# Reshaping a nanobody against a plant glycosyl transferase domain

The target is a glycosyl transferase family 28 C-terminal domain-containing protein from land plants (Embryophyta).

Target sequence: MEDGENDGKRLVFVTVGTTSFDALVKAVVSENVKEELHKRGYTHLLIQMGRGIYSPPKCDGADGSLAVDYFTFSSSIADYIRSASLVISHAGSGSIFETLKLGKPLIVVVNEDLMDNHQCELAEELEERKHLYCARPHTLHQTLTKMELESLVRYTPGDGTPVARIIDRFLGFPDD

Starting nanobody, numbered sequentially along the chain: EVQLVESGGGLVQAGGSLRLSCVASGINVSTRIMAWYRQPPGNERDWVATIFLTYTMYADSVKGRFTVSRDNAKNTLYLQMNSLEPEDTATYYCWDVTDKIWGQGTLVTVSS

Predicted complex (target, then binder):
Amino acid sequence: MEDGENDGKRLVFVTVGTTSFDALVKAVVSENVKEELHKRGYTHLLIQMGRGIYSPPKCDGADGSLAVDYFTFSSSIADYIRSASLVISHAGSGSIFETLKLGKPLIVVVNEDLMDNHQCELAEELEERKHLYCARPHTLHQTLTKMELESLVRYTPGDGTPVARIIDRFLGFPDD
Amino acid sequence: EVQLVESGGGLVQAGGSLRLSCVASGINVSTRIMAWYRQPPGNERDWVATIFLTYTMYADSVKGRFTVSRDNAKNTLYLQMNSLEPEDTATYYCWDVTDKIWGQGTLVTVSS
């Protein structure tokens, strides 16, 4: 049974987890990114900005444009991911794996100001295997214009594939 | 000064319906991300529903039975609960996601 209350409404959920990543927040609300999201049929953009200090402009979408809102923290992040049609996430391993487990299209945006190579390595490995797209704040628009979300390969956790074993190693989970 | 006051809780038989209200002051519910949570006896608070402008989101356990809405003229958030089951027994809280402000809660008891 379909949820008719959101019929025709498509959500983009943006998350930086509990971190500060104002460059991502600024990138997703830039005019060219919002225009591309709208052109692709998305109607709502909801942003978890974590500890960021940049407050994006809100938009109620009454004129038919992309509706935009934001919040800092919530215990229900996994449920927002479940509701989304597209997820744009910082390179946090928890957000990445929750999104992939739920089978949601994913763009990971790398924070150029961080020296945490492990998260960048994970995102790049998953992109090489076609599970997600990886971008930077300044290349996000280009990624959106060129992406083919229907060509992404579904991640299947726990099936013993090489990808699942790589992911389990990064998280410290046993193979079995 | 932000305040959220829930009401409408009570005792209801399984299969019944109940509508909860959350009257806000100090904020405008139309401009906020608003949510309902519930705390079953002896358990943690669980997410129930969120409303973001015209977009609504629901926990799987309540989808199809509960509806979140708001009346901007009355500055009030609603939770319509249908086909209630004993496991829906909980204290229900209204929450302003943006400012992280809780209401005091209203108790719903569903009897078989």
């Amino acid at each position: 049974m379909e949820d008719g209350e959101n019929d025709g409404k498509r959500l983009v959920f943006v998350t930086v987890g509990t971190t500060s990543f104002d460059a991502l927040v600024k990138a997703v609300v830039s005019e060219n990114v919002k225009e591309e999201l709208h052109k692709r049929g998305y109607t709502h953009l909801l942003i978890q900005m974590g500890r960021g200090i940049y407050s994006p402009p809100k938009c109620d979408g009454a004129d038919g444009s992309l509706a935009v809102d934001y919040f800092t923290f919530s215990s229900s992040i996994a449920d927002y991911i479940r509701s989304a049609s597209l997820v744009i996430s910082h390179a946090g391993s928890g957000s990445i794996f929750e999104t992939l487990k739920l089978g949601k299209p994913l763009i990971v945006v790398v924070n150029e100001d961080l020296m945490d190579n492990h998260q960048c390595e994970l995102a790049e490995e998953l992109e090489e295997r076609k599970h997600l797209y990886c971008a930077r704040p300044h290349t996000l628009h280009q990624t959106l214009t060129k992406m083919e979300l229907e060509s992404l390969v579904r991640y299947t956790p726990g099936d013993g594939t090489p990808v699942a074993r790589i992911i389990d190693r990064f998280l410290g989970f046993p193979d079995d | 000064e932000v305040q959220l006051v829930e009401s409408g809780g009570g005792l209801v038989q399984a299969g019944g319906s109940l509508r909860l209200s959350c009257v806000a002051s100090g904020i405008n519910v139309s401009t906020r991300i608003m949510a309902w949570y519930r705390q079953p006896p002896g358990n943690e608070r669980d997410w129930v529903a969120t409303i973001f402008l015209t977009y609504t989101m629901y926990a799987d356990s309540v989808k199809g039975r509960f509806t979140v809405s708001r009346d901007n003229a009355k500055n009030t958030l609603y939770l319509q609960m249908n086909s209630l089951e004993p496991e829906d027994t909980a204290t229900y809280y209204c929450w302003d996601v943006t400012d992280k402000i809780w209401g005091q809660g209203t108790l719903v008891t569903v009897s078989s």

All structures are computed, and each change in binding is a model's assessment of the interface, not a measurement.

## 1. Leucine 53

What happens when the binder's CDR2 takes L53->S? The substitution is predicted to strengthen binding. Leucine rests against the target's D60, whereas serine hydrogen-bonds to that residue's backbone. A small polar group plausibly suits this acidic loop better than a greasy one. The variant becomes the incumbent, the best design so far.

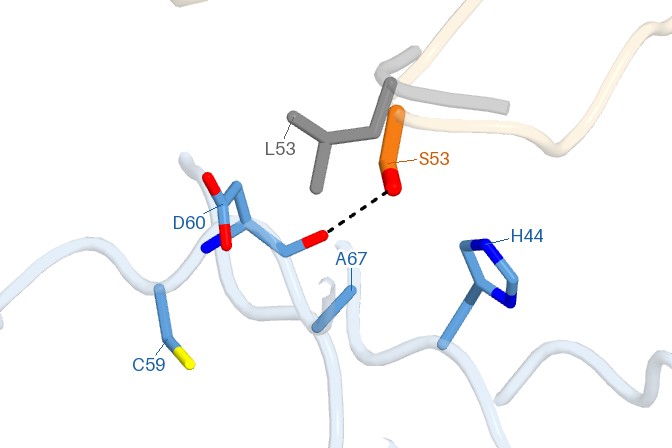
L53->S near the target's H44, D60 and A67, with the old side chain gray, the new one orange and target residues blue. Each close-up shows one of several predicted models, with close polar atoms joined by dashes; only those that persist from model to model count as bonds in the text.

## 2. Phenylalanine 52 and threonine 56

How does CDR2 respond to F52->H with T56->V? Predicted affinity is far lower, and the model cannot place the binder reliably. In the incumbent, F52 lies across the target's strands, touching L11, H44, L45, L46, A67, V68 and D69, while T56 hydrogen-bonds to the target's E5 and N6. Histidine is more polar than phenylalanine and valine lacks threonine's hydroxyl, so either could be responsible. Neither is kept.

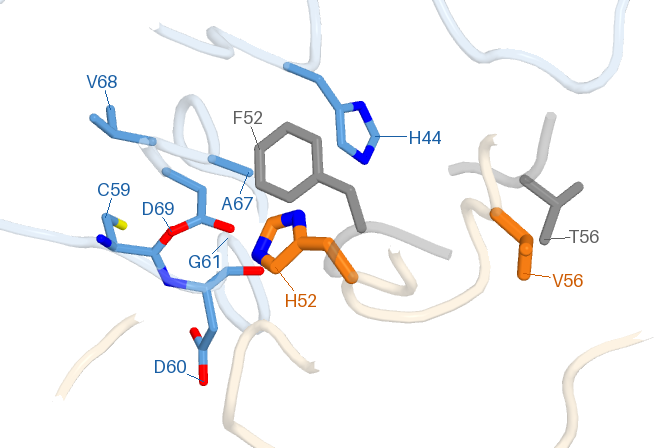
F52->H and T56->V, shown with target residues including H44, D60, V68 and D69.

## 3. Phenylalanine 52 and tyrosine 58

What about F52->L with Y58->D, also in CDR2? The pair badly underperforms in silico and yields no dependable complex. Leucine is hydrophobic but lacks the ring's broad face. Aspartate puts a negative charge where tyrosine touches and hydrogen-bonds to the target's acidic E5. Both may hurt, and the incumbent stands.

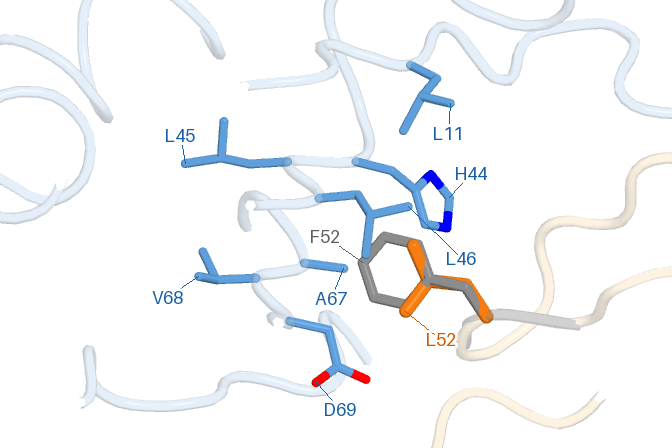
F52->L beside the target's L11, H44, L46 and V68.

## 4. Phenylalanine 52 and tyrosine 55

Where do F52->V and Y55->M lead? They come out far behind in the prediction, again with an uncertain placement, and are dropped. The binder's Y55 lies against the target's N6, K9, L11 and H44 and hydrogen-bonds to S83. Removing both CDR2 rings probably strips away much of the fitted surface, though their shares cannot be separated.

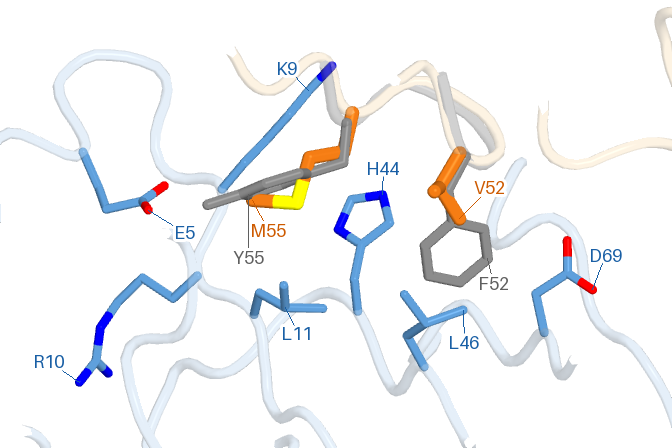
F52->V and Y55->M among the target's K9, L11, H44 and L46.

## 5. Tyrosine 58

What does Y58->S do alone? Predicted affinity is about the same. Serine gives up the ring's contact with the target's E5 but retains a hydrogen bond to it, suggesting that the polar contact matters more than bulk. Elsewhere, the binder's I33 and W47 pick up contacts with the target's Y70 and Y80, respectively. The incumbent keeps tyrosine.

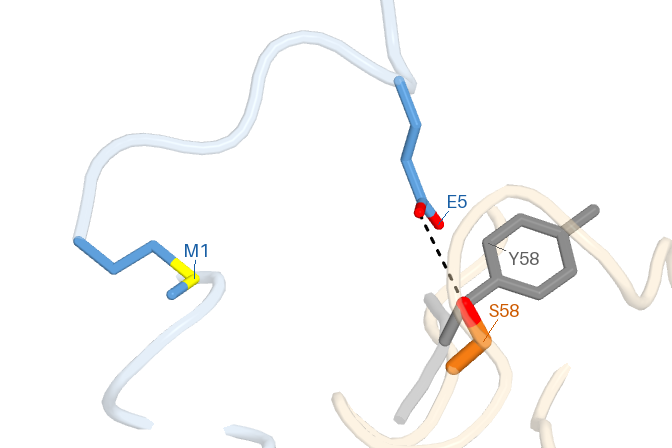
Y58->S next to the target's M1 and E5.

## 6. Threonine 56 and tyrosine 58

How do T56->L and Y58->K fare together? They outperform the incumbent in silico and are both carried forward. Leucine trades threonine's side-chain hydrogen bonds for contact with the target's E5, preserving the backbone bond to N6. Lysine replaces tyrosine's hold on E5 with salt bridges to the target's D3 and E5, and the binder's framework T67 gains a hydrogen bond to E5. The charges are complementary, but the credit belongs to the pair.

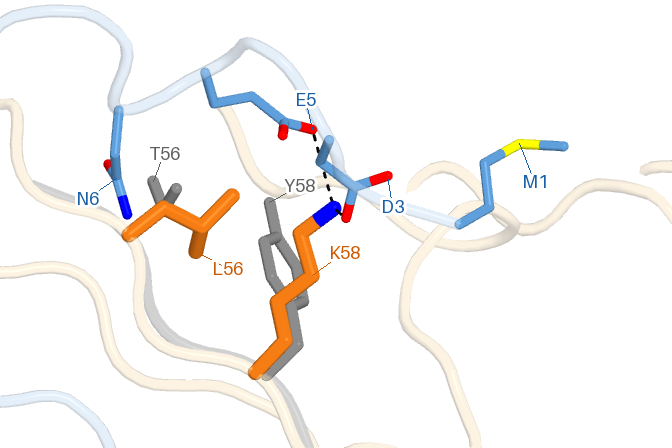
T56->L and Y58->K by the target's D3, E5 and N6.

## 7. Lysine 58

What if the binder's charge is reversed with K58->D? This is predicted to weaken binding, so lysine stays. The salt bridges vanish, and aspartate sits near the target's D3, where repulsion is likely. Hydrogen bonds also shift elsewhere, with the binder's Y37 losing its link to the target's S75.

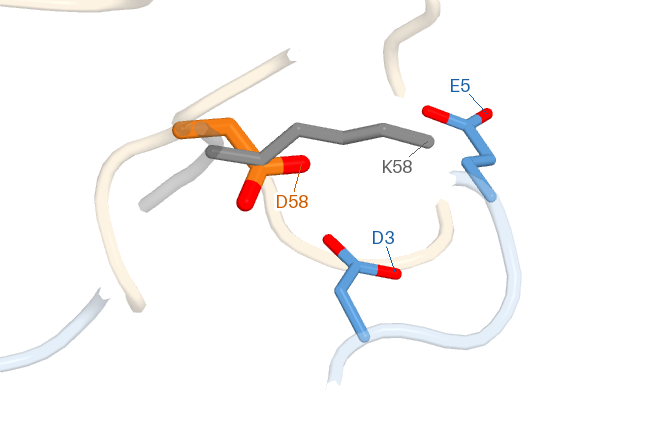
K58->D facing the target's D3 and E5.

## 8. Tyrosine 55 and threonine 98

What follows from Y55->I with T98->S in CDR3? Predicted affinity is lower, and neither is adopted. Isoleucine holds on to the target's K9 and H44 but loses N6, R10, L11 and the bond to S83's backbone. Serine, like threonine, only grazes the target around Y70. The missing ring is the likelier cause, although the binder's I33 and Y37 also lose contacts.

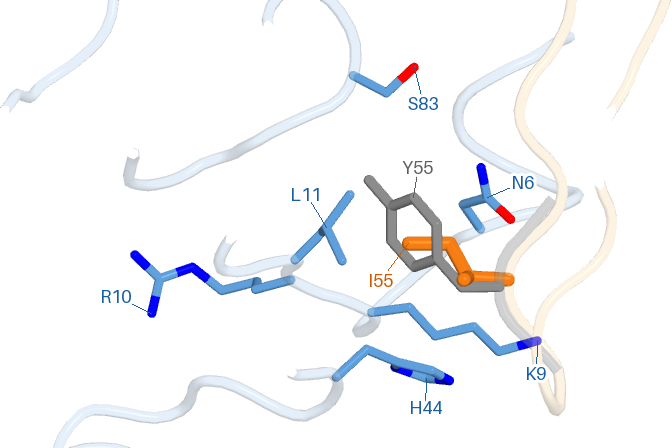
Y55->I with the target's K9, L11, H44 and S83.

## 9. Methionine 57

How is M57->N received in CDR2? It is predicted to weaken binding sharply, leaving no trustworthy arrangement of the two proteins. Methionine nestles against the target's Y80 and S83, and shorter, polar asparagine probably cannot fill that space. Since this substitution comes alone, the loss can be assigned to it. M57 remains.

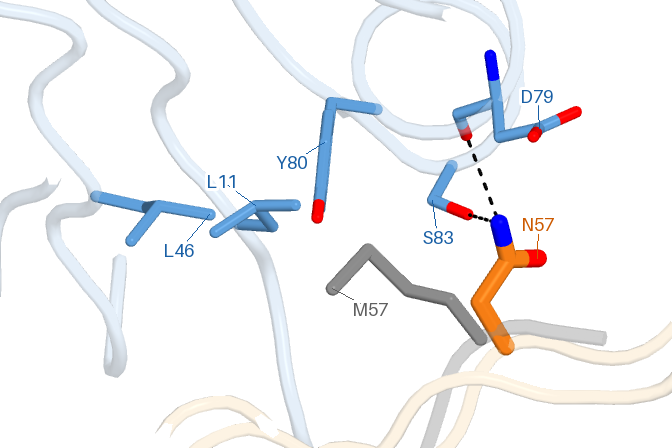
M57->N near the target's L11, L46, Y80 and S83.

## 10. Tyrosine 55 and threonine 98

What do Y55->Q and T98->I produce? The variant falls far behind in the prediction and is set aside. The binder docks differently: glutamine leaves tyrosine's site, bonding to the backbone of the target's C59 and V68, while residue 98 moves from near Y70 to brush K9 and S83. Y55 may help fix the orientation, but this pair cannot establish that.

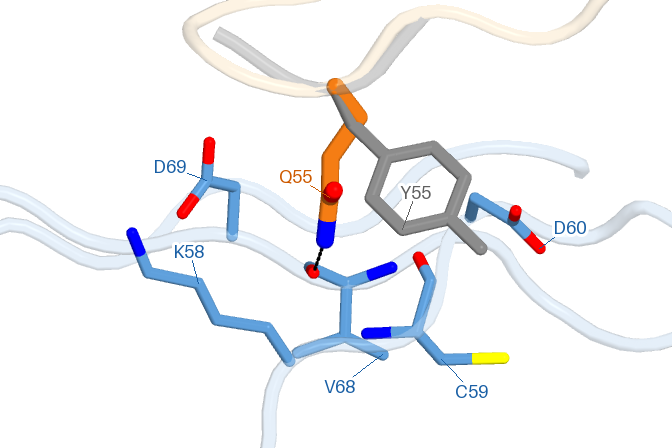
Y55->Q, with the old binder laid onto the new pose, near the target's C59, D60, V68 and D69.

## 11. Lysine 58

How does the neutral substitution K58->N compare? It underperforms in silico, and the incumbent holds. Asparagine hardly reaches the target's D3 and E5, where lysine forms salt bridges. Merely avoiding repulsion seems insufficient without a steady polar contact.

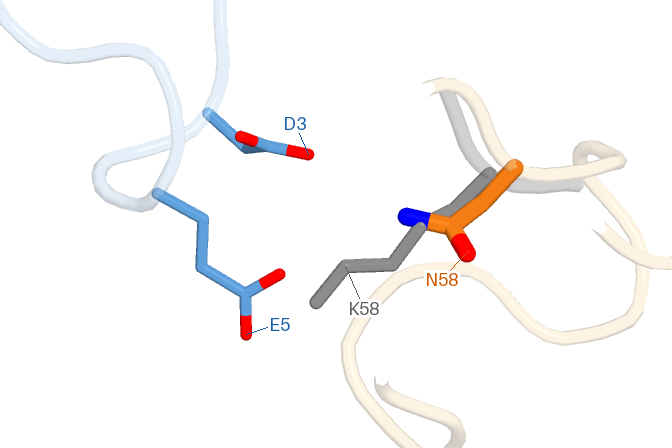
K58->N opposite the target's D3 and E5.

## 12. Threonine 98

What does T98->N bring to CDR3? Predicted affinity is higher, giving a new incumbent. Threonine only skims the target's Y70, but asparagine hydrogen-bonds to D69 and to Y70's backbone. Its amide can both donate and accept such bonds, which likely suits this strand. The binder's M57 also gains the target's L11, while its I33 and K100 lose contacts with F71 and T72, respectively.

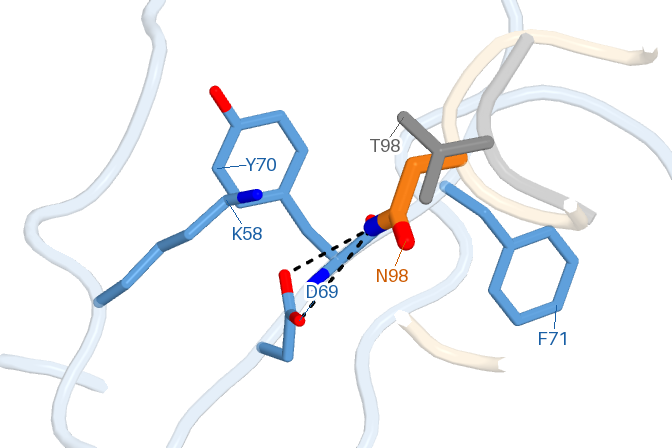
T98->N along the target's D69, Y70 and F71.

## 13. Isoleucine 33 and lysine 100

What comes of I33->R in CDR1 with K100->H in CDR3? They underperform by a wide margin in silico and are discarded. Isoleucine touches the target's L46 and D69. Arginine keeps L46 and adds contact with F71, a salt bridge to D69 and a bond to Y70's backbone. Histidine loses lysine's faint touch on the target's T72 and F73.

These local contacts do not explain the drop. Fitting arginine may shift the binder, whose framework Y37 and CDR2 T50 lose hydrogen bonds to the target's S76 and Y80, respectively.

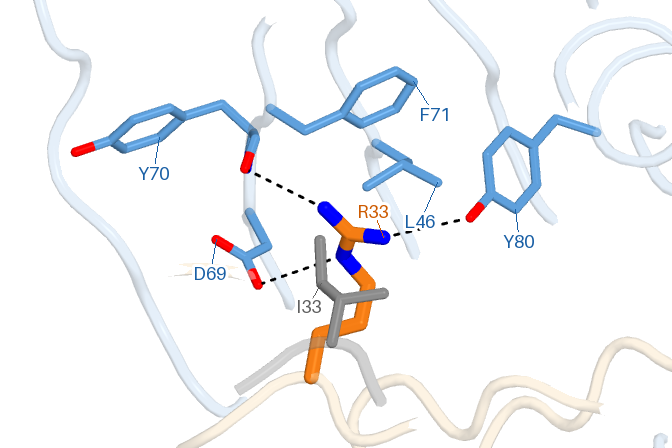
I33->R amid the target's L46, D69, Y70 and F71.

## 14. Threonine 54

What changes with T54->S in CDR2? The prediction is essentially level. Serine preserves the contact and backbone bond with the target's K9 and the hydrogen bond to H44, so threonine's methyl appears dispensable. The binder's M57 loses touch with the target's L11, and the incumbent retains T54.

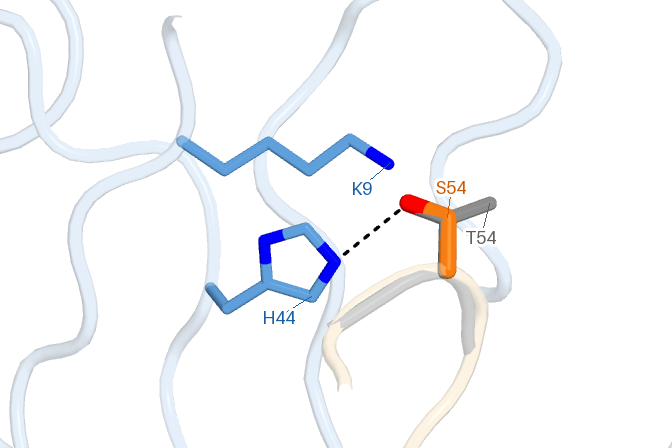
T54->S beside the target's K9 and H44.

## 15. Lysine 58

What happens on restoring tyrosine with K58->Y? Predicted affinity barely moves, and lysine is kept. A hydrogen bond to the target's E5 replaces the salt bridges, and the binder's T67 lets go of E5. Positive charge thus seems optional, which cautions against crediting lysine alone for round 6.

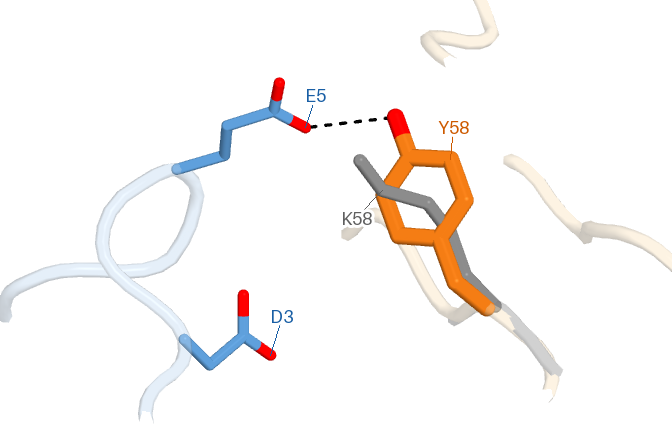
K58->Y near the target's D3 and E5.

## 16. Serine 53

What is the effect of S53->G? The two designs are roughly tied in silico, and serine stays. Glycine loses the bond to the target's D60 backbone and makes no lasting contact. Round 1's gain may therefore owe more to removing leucine than to adding a hydrogen bond.

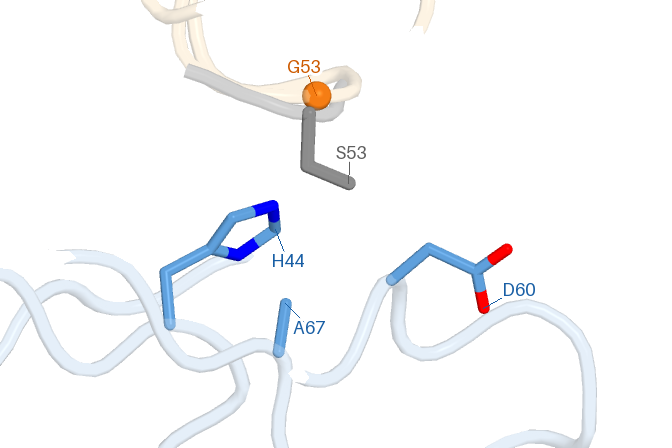
S53->G with the target's H44, D60 and A67.

## What this target wants

The best design is the incumbent from round 12, carrying L53->S, T56->L, Y58->K and T98->N. It comes out far ahead of the start in the prediction, with a confidently modelled interface.

Final sequence: EVQLVESGGGLVQAGGSLRLSCVASGINVSTRIMAWYRQPPGNERDWVATIFSTYLMKADSVKGRFTVSRDNAKNTLYLQMNSLEPEDTATYYCWDVNDKIWGQGTLVTVSS

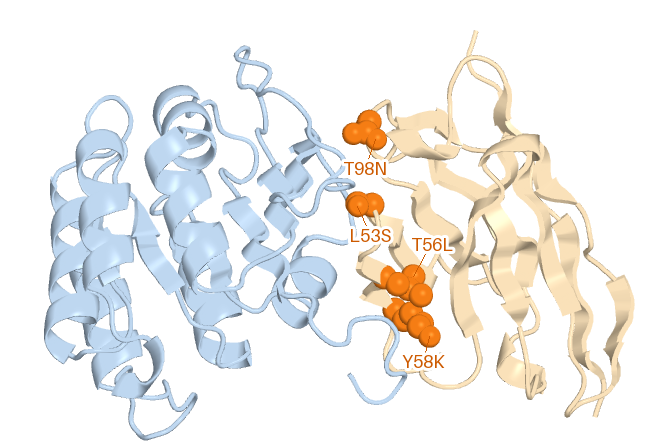
The final complex, with the target pale blue, the binder pale orange and side chains that differ from the start as orange spheres.

The predictions favor a CDR2 core of large side chains: F52 over the target's strands around L46, Y55 by K9 and H44, and M57 against Y80. The evidence is most direct for M57, since the two rings are only ever replaced alongside other residues. The binder's Y37, W47 and T50, never varied, support this core along the target's S75 to Y80.

Around the core, the predictions favor a small residue at binder position 53, threonine or serine at 54, and asparagine at 98 to engage the target's D69 and Y70. Leucine suits 56, at least in combination, and 58 does best with a side chain that bonds to the target's E5, such as lysine or tyrosine. They disfavor aspartate or asparagine at 58, asparagine at 57, loss of the core's rings, and arginine at 33 paired with histidine at 100.